The target was a nucleotidyltransferase from Alphaproteobacteria.

Target sequence: MARVNHLVWRKQNEIERIARIIRACFEPEKVQAAQPGTIRRIILIGPYARRSWYEDRHTIQFSDYEFWIVVNHPAFKDERCWQRVRDVIDSELGNRCAVDFDIYSRADIRIAGIERDTFILDRIEAGITLYRASRDAPLNERERREAGR

Starting minibinder sequence: MFGRRFLRGLDPETRRAVEEIFRKPLEEVVRVVEEALGDSDPAARRFVRRLRRKLREGEESDRALRSFIAHKIANIGRSDREKVRRLLRLLT

Modelled complex:
């Protein structure tokens, strides 16, 4: 995880474990009605990606881990799916890992590209990619150029 | 703000709410979101808490904050029209 090496080892480990938990919650063998390849991208965003996180041990206020998640179908934007993911994270990592998700589908990204919605597209550029599904289509112009080498 | 294809995919009340989010002063939008959703279900409370934190941190542009709010409201409108109606009443 060289791309998050600006963080202390404990935070790097937590981020990696959260990414693995997210992927595991959408594998075909699980009880939930997920399809193979449901998770297309997991991107760290927010304070820890921007190097602007906050910790105040006196008030117990810490920046949340924020993840931008790309799913292959809008049905998986449902908060009930993501509440289950939070429950698994709490079980495995304890209650000290506050996690926020921003969920977008490939359809959302396609529409954003057509309409030049820079909010979505710029977040891809600003984030740190933790996972990309095999053969997932490029999300922006930079990735398209890289793929065409 | 958002293009026609995004807005067309929304029901009329949600579309109006998103349009107002981009038209009104941001401070007013934030107050209305907090009033409409602040003591709702856990997901709505997490959204409001994240919004407050983004404002406190000051790292997001005005455009980014409005887009964050609009995407969240659009998602809420898929399953909870009453929350969107309450929000729209307070915006208008």
């Amino acid at each position: 995880m060289a791309r998050v090496n600006h963080l202390v080892w404990r935070k790097q480990n937590e981020i990696e474990r959260i990414a693995r938990i997210i992927r595991a919650c959408f594998e075909p063998e699980k009880v939930q009605a997920a399809q193979p390849g449901t998770i297309r991208r997991i991107i760290l965003i927010g304070p820890y990606a921007r190097r602007s996180w906050y910790e105040d041990r006196h008030t117990i206020q810490f920046s949340d881990y924020e993840f931008w998640i790309v799913v292959n179908h809008p049905a998986f934007k449902d908060e009930r799916c993501w509440q289950r993911v939070r429950d698994v994270i709490d079980s495995e990592l304890g209650n000290r890992c506050a996690v926020d998700f921003d969920i977008y589908s490939r359809a959302d990204i396609r529409i954003a590209g057509i309409e030049r919605d820079t909010f979505i597209l710029d977040r891809i550029e600003a984030g740190i990619t933790l996972y990309r599904a095999s053969r997932d289509a490029p999300l922006n112009e930079r990735e398209r150029r890289e793929a065409g080498r | 703000m958002f293009g026609r294809r995004f807005l067309r995919g929304l029901d009329p009340e949600t579309r109006r709410a998103v349009e107002e989010i981009f038209r009104k002063p941001l401070e007013e939008v934030v107050r209305v979101v907090e009033e409409a959703l602040g003591d709702s279900d856990p997901a709505a409370r997490r959204f409001v808490r994240r919004l407050r934190r983004k404002l406190r941190e000051g790292e997001e542009s005005d455009r980014a904050l409005r887009s964050f709010i609009a995407h969240k409201i659009a998602n809420i409108g898929r399953s909870d029209r009453e929350k969107v109606r309450r929000l729209l009443r307070l915006l208008t």

All structures and binding outcomes described here were computed, and none was measured in an experiment.

## Variant 1: E59R and A64R

The E59R/A64R variant was predicted to engage the target less strongly than the starting design, which remained the parent sequence. Binder loop residue 59 moved from target R50 to target Y54. In helix 5, A64 had rested against target F119, whereas the new arginine lay near target R50. Charge repulsion there may have contributed.

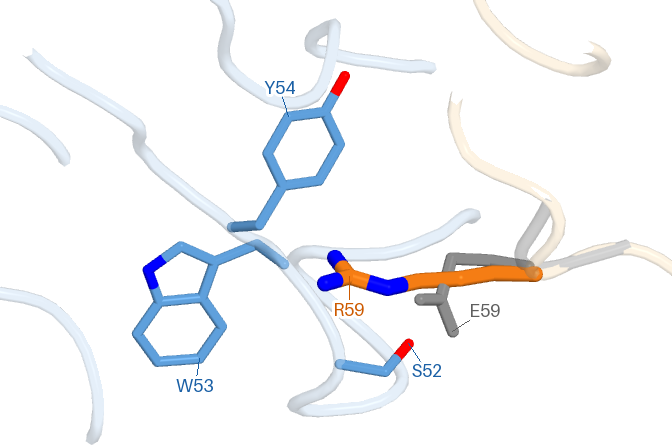
Binder mutation E59R near target S52, W53 and Y54, with the old binder overlaid on the new pose (old side chain gray, new one orange, target residues blue). The close-ups each come from a single predicted structure, whose polar contacts are dashed; a bond that most other predictions lack is treated as absent in the text.

## Variant 2: G9R and F68W

With G9R and F68W, predicted binding was enhanced. In helix 1, G9 had made no steady contact, but arginine formed a salt bridge with target D108 and touched target I111. In helix 5, W68 kept the contact with target F119 and added a hydrogen bond to target D102, which phenylalanine, lacking a ring NH, cannot donate. Either mutation could explain the gain, and both entered the parent sequence.

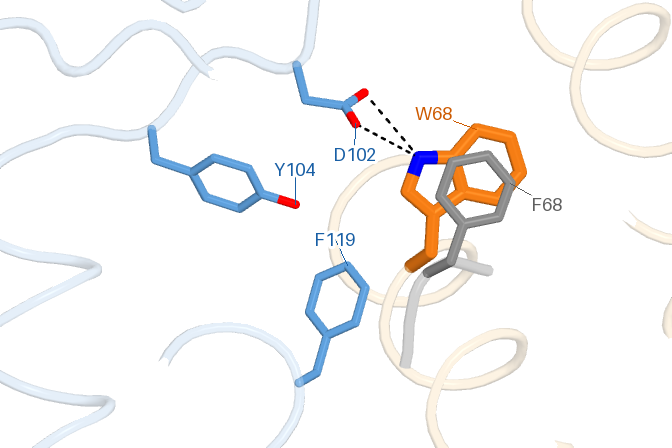
Binder mutation F68W beside target D102, Y104 and F119.

## Variant 3: F6M and R50P

The computed verdict on F6M with R50P was detrimental, and the parent sequence was kept. Binder R50, in helix 4, had formed salt bridges with target E66, D100 and D102. Proline, which has no charge and tends to distort helices, merely touched target D100. In helix 1, position 6 traded its backbone hydrogen bond to target E115 for contact with target D108 and I111. Binder W68 also lost its hydrogen bond.

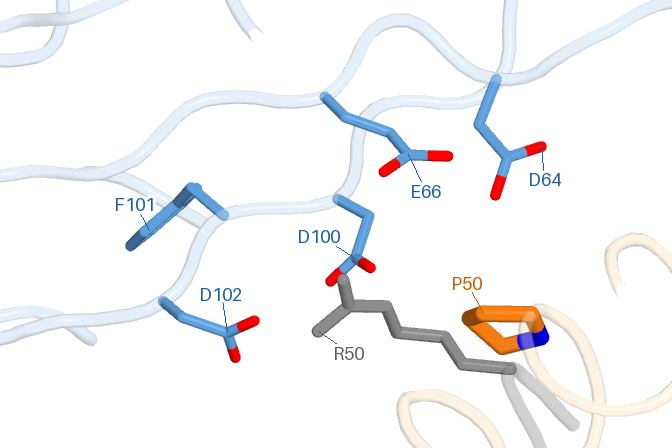
Binder mutation R50P among target D64, E66, D100, F101 and D102.

## Variant 4: R53M and E57H

Modelled engagement faded sharply in the R53M/E57H variant, so neither helix 4 mutation was retained. Binder R53 had formed a salt bridge with target D64, while neutral methionine lay against target Y54 and Q61. H57 kept position 57's contact with target Y54 and removed a negative charge near target E66. The whole binder shifted, and the lost salt bridge may have outweighed any relief from repulsion.

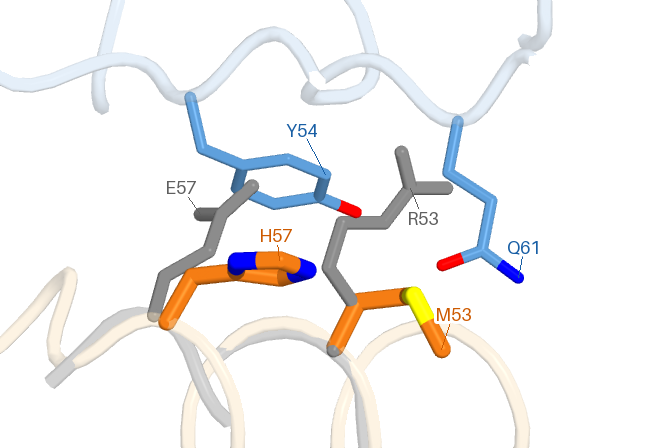
Binder mutations R53M and E57H near target Y54 and Q61, with the old binder overlaid on the new pose.

## Variant 5: R50Y and W68L

In the presence of R50Y and W68L, predicted binding was greatly diminished, and the parent sequence stood. The variant could not be placed reliably on the target, so its contacts were unknown. Tyrosine removed the charge that had paired with target E66, D100 and D102, and leucine removed the hydrogen bond donor for target D102. Both losses plausibly mattered.

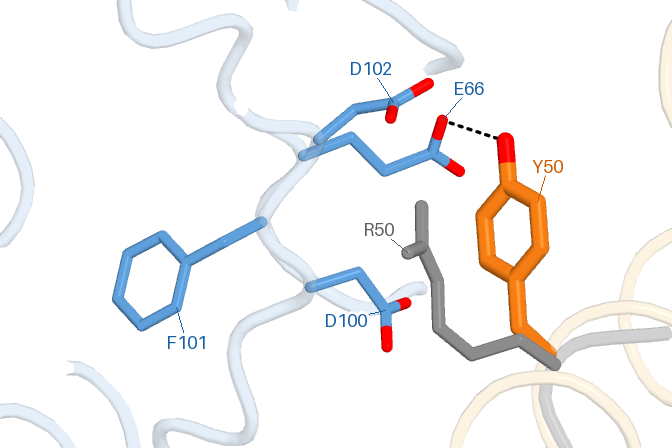
Binder mutation R50Y with target E66, D100, F101 and D102.

## Variant 6: F22W and H71R

The F22W/H71R variant was predicted to be beneficial and became the parent sequence. In helix 5, R71 preserved histidine's contacts with target Y104, F119 and I120 and added a salt bridge to target D117. Arginine can lay its long stem along hydrophobic groups while its tip reaches an acid. Position 22, in helix 2, had no steady target contact before or after. That suggested a role for R71, although the mutations were never tested apart.

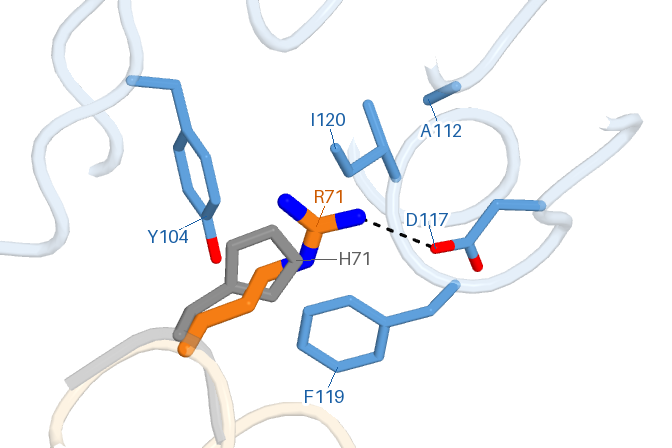
Binder mutation H71R among target Y104, D117, F119 and I120.

## Variant 7: R46E and E60D

The R46E/E60D variant's engagement was expected to fall steeply, and it was set aside. No dependable bound structure emerged. In the parent sequence, R46 of helix 4 had paired with target E79 and hydrogen-bonded to target Q83, despite lying near target R86. Reversing its charge probably turned attraction to E79 into repulsion. Binder loop residue E60 had only grazed target R123, though shortening it may also have mattered.

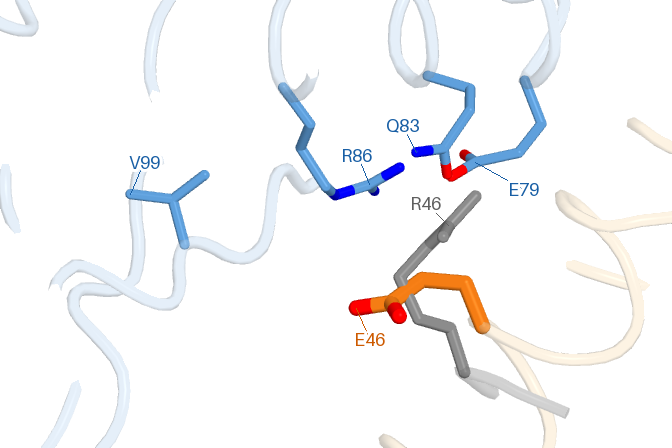
Binder mutation R46E with target E79, Q83, R86 and V99.

## Variant 8: R4E and A64D

With R4E and A64D present, computed binding improved, and both were carried forward. Binder D64 still touched target F119 and gained a salt bridge with target R123. An acid seemed to suit this site, consistent with the poorer result for the variant containing A64R. In helix 1, position 4 bonded to target E115 through its backbone both before and after, so the contacts left the contribution of R4E unclear.

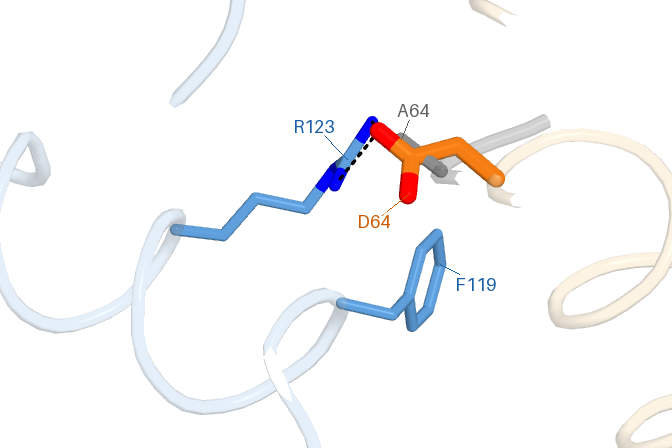
Binder mutation A64D beside target F119 and R123.

## Variant 9: G3L and R5V

The prediction for G3L with R5V was strongly detrimental, leaving the parent sequence unchanged. Binder G3, in the loop before helix 1, had made a backbone hydrogen bond to target E115, but leucine only brushed target E115 and D117. Binder V5 kept its own backbone bond while exchanging target I114 for I111. Glycine's small size and flexibility may have helped this segment fit around target E115.

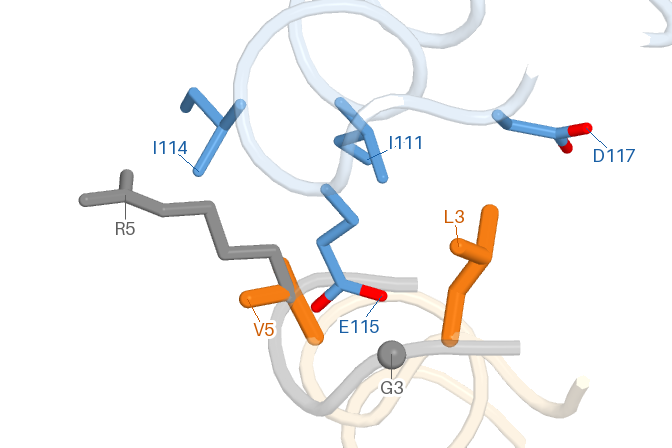
Binder mutations R5V and G3L near target I111, I114, E115 and D117.

## Variant 10: A43I and R50L

Predicted engagement weakened greatly in the A43I/R50L variant, which was dropped. Binder L50 still met target D100 but could not maintain the salt bridges to target D100 and D102. Also in helix 4, the bulkier I43 touched target R80 as well as E79, while binder R46 lost its salt bridge to that glutamate. Hydrophobic contact was apparently a poor substitute for charge pairing here.

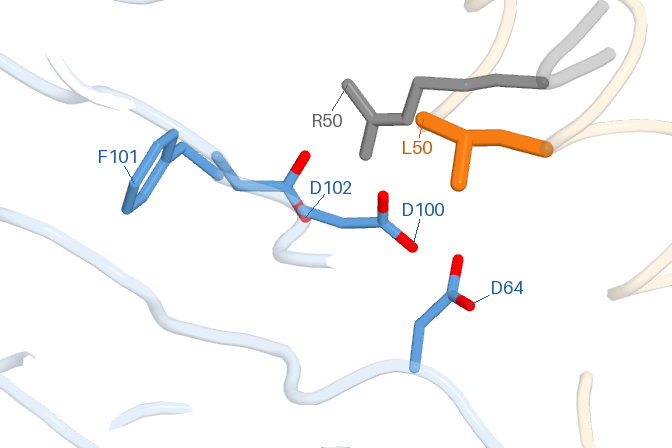
Binder mutation R50L among target D64, D100, F101 and D102.

## Variant 11: G3H and D64Y

In the presence of G3H and D64Y, modelled binding was much reduced, and the parent sequence was retained. Binder Y64 stayed against target F119 and R123, but a hydrogen bond replaced the salt bridge to R123. Binder H3 bonded to the backbone of target E115, yet the backbone bonds from binder positions 3, 4 and 6 to that residue disappeared. Either disruption could have been costly.

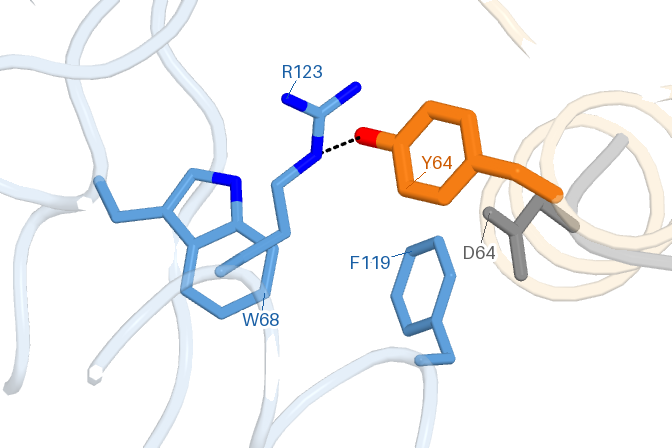
Binder mutation D64Y beside the target's W68, F119 and R123.

## Variant 12: E4Y and R50K

The E4Y/R50K variant was computed to be detrimental and was not adopted. The mutated residues' contacts did not explain why: binder Y4 kept the backbone bond to target E115, and K50 kept the salt bridges to target D100 and D102. Elsewhere, binder R53 lost its close packing with target D64, and binder R63 its hydrogen bond to target T118, so indirect effects were possible.

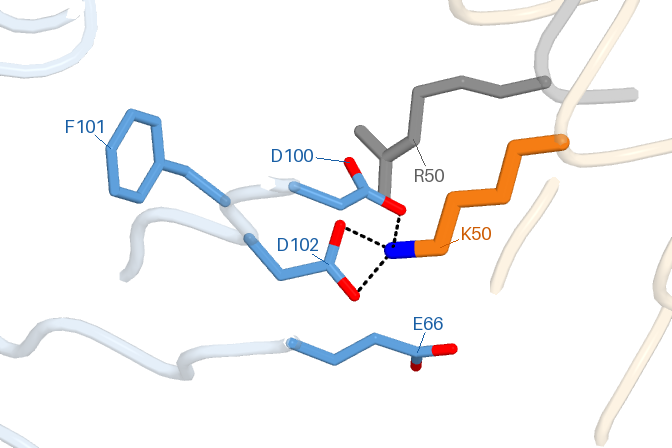
Binder mutation R50K with target E66, D100, F101 and D102.

## Variant 13: R46D and R50Y

The R46D/R50Y variant was predicted to engage far more weakly, and the parent sequence stayed in place. Its position on the target was too uncertain to assign contacts. The original helix 4 arginines had paired with target E79, D100 and D102. Replacing them with an acid and a neutral ring likely spoiled the charge match with this surface.

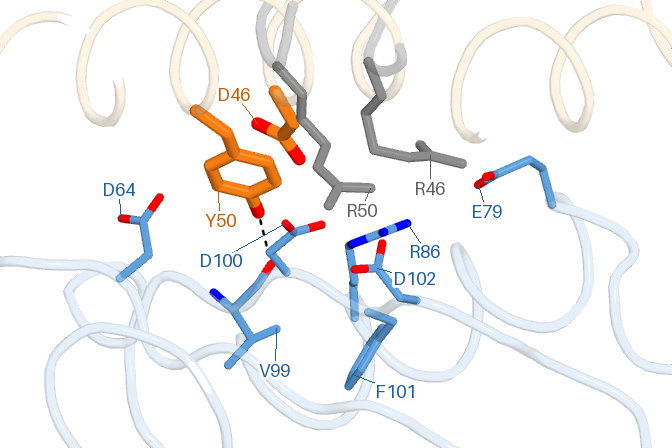
Binder mutations R50Y and R46D with target residues including E79, R86, D100 and D102.

## Variant 14: R46K and R53F

With R46K and R53F, expected binding dropped markedly, and neither mutation was kept. Again, no trustworthy complex was obtained. Phenylalanine could not reproduce the salt bridge from binder R53 to target D64. Lysine preserved the charge that had paired with target E79, but with less reach than arginine. Because the mutations came together, lysine's suitability at position 46 remained unsettled.

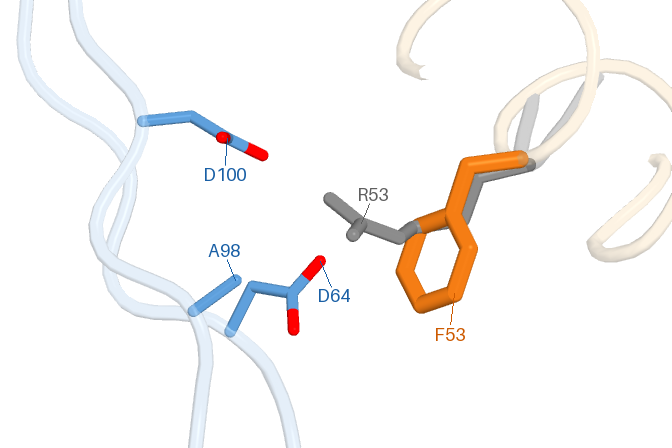
Binder mutation R53F near target D64, A98 and D100, with the variant overlaid on the earlier design's pose.

## Variant 15: D39N and R78Y

The modelled verdict on D39N with R78Y was unfavorable, so the parent sequence held. Binder loop position 39 had no steady target contact in either form. In helix 5, Y78 still leaned on target P74 but lacked arginine's hydrogen bond to its backbone. A new bond from binder N75 to the backbone of target I103 apparently did not compensate, and binder R63 also lost its bond to target T118.

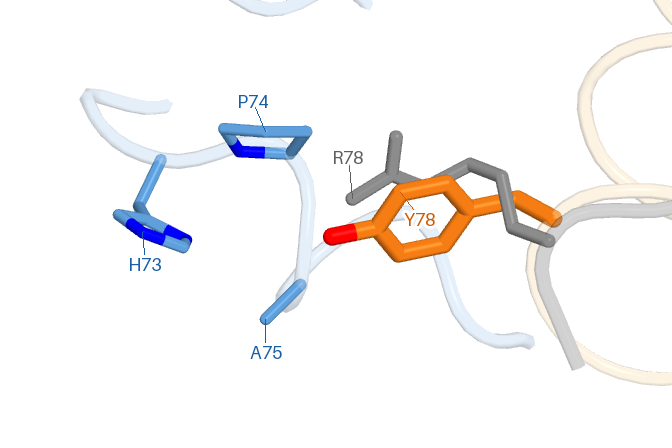
Binder mutation R78Y beside target H73, P74 and A75.

## Variant 16: S67I and N75S

Computed engagement declined sharply in the S67I/N75S variant, and both helix 5 mutations were discarded. Binder I67 touched target F119 as serine had, while the shorter S75 lost steady contact with target K77. Binder G3 and F6 also lost their backbone bonds to target E115. Added bulk at 67 or lost support at 75 may have altered how the binder sat.

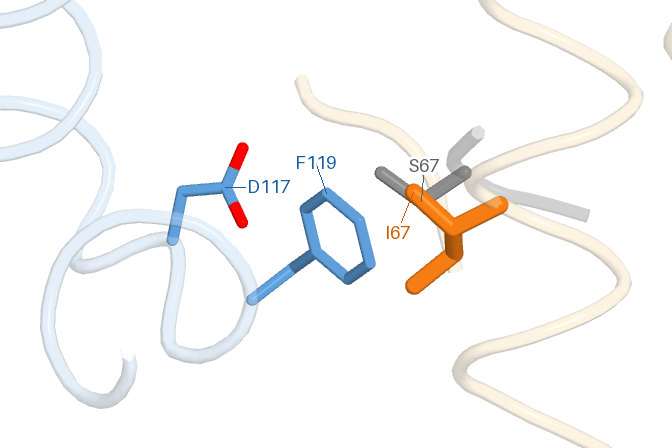
Binder mutation S67I beside target D117 and F119.

## The resulting design and what the target favored

The best design was variant 8, which had accumulated R4E, G9R, F22W, A64D, F68W and H71R. It was predicted to bind far better than the starting design, with a confidently modelled interface.

Final sequence: MFGERFLRRLDPETRRAVEEIWRKPLEEVVRVVEEALGDSDPAARRFVRRLRRKLREGEESDRDLRSWIARKIANIGRSDREKVRRLLRLLT

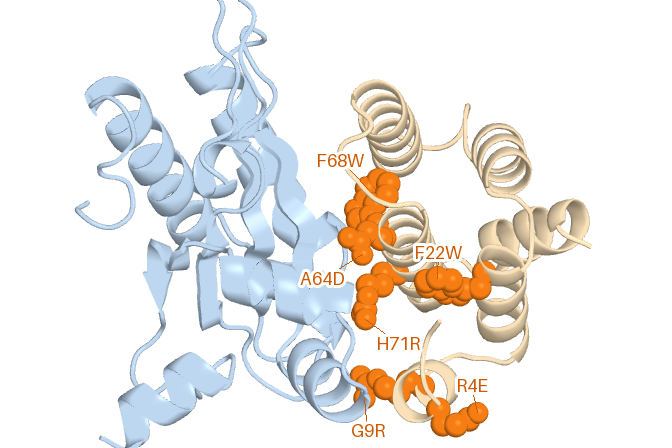
The final complex, with the target pale blue, the binder pale orange and side chains that differ from the start as orange spheres.

The predictions favored arginines along binder helix 4, facing the target's acids: R46 toward target E79, R50 toward target D100 and D102, and R53 toward target D64. Every variant replacing one fared worse, even with lysine, although each also carried another mutation.

Along helix 5, they favored side chains that surrounded target F119 while reaching a polar partner. Binder D64 paired with target R123, W68 donated a hydrogen bond to target D102, and R71 paired with target D117. The best design also kept a small S67, with K72, N75 and R78 reaching target D102, K77 and P74, respectively.

Near the N-terminus, the favored arrangement held target E115 with the backbone of binder residues 3 to 6, retaining glycine at 3, while R9 lay against target I111. As far as paired mutations could show, the predictions argued against bulk at binder positions 3 and 67, arginine or tyrosine at 64, and above all neutral or acidic replacements for the arginines at 46, 50 and 53.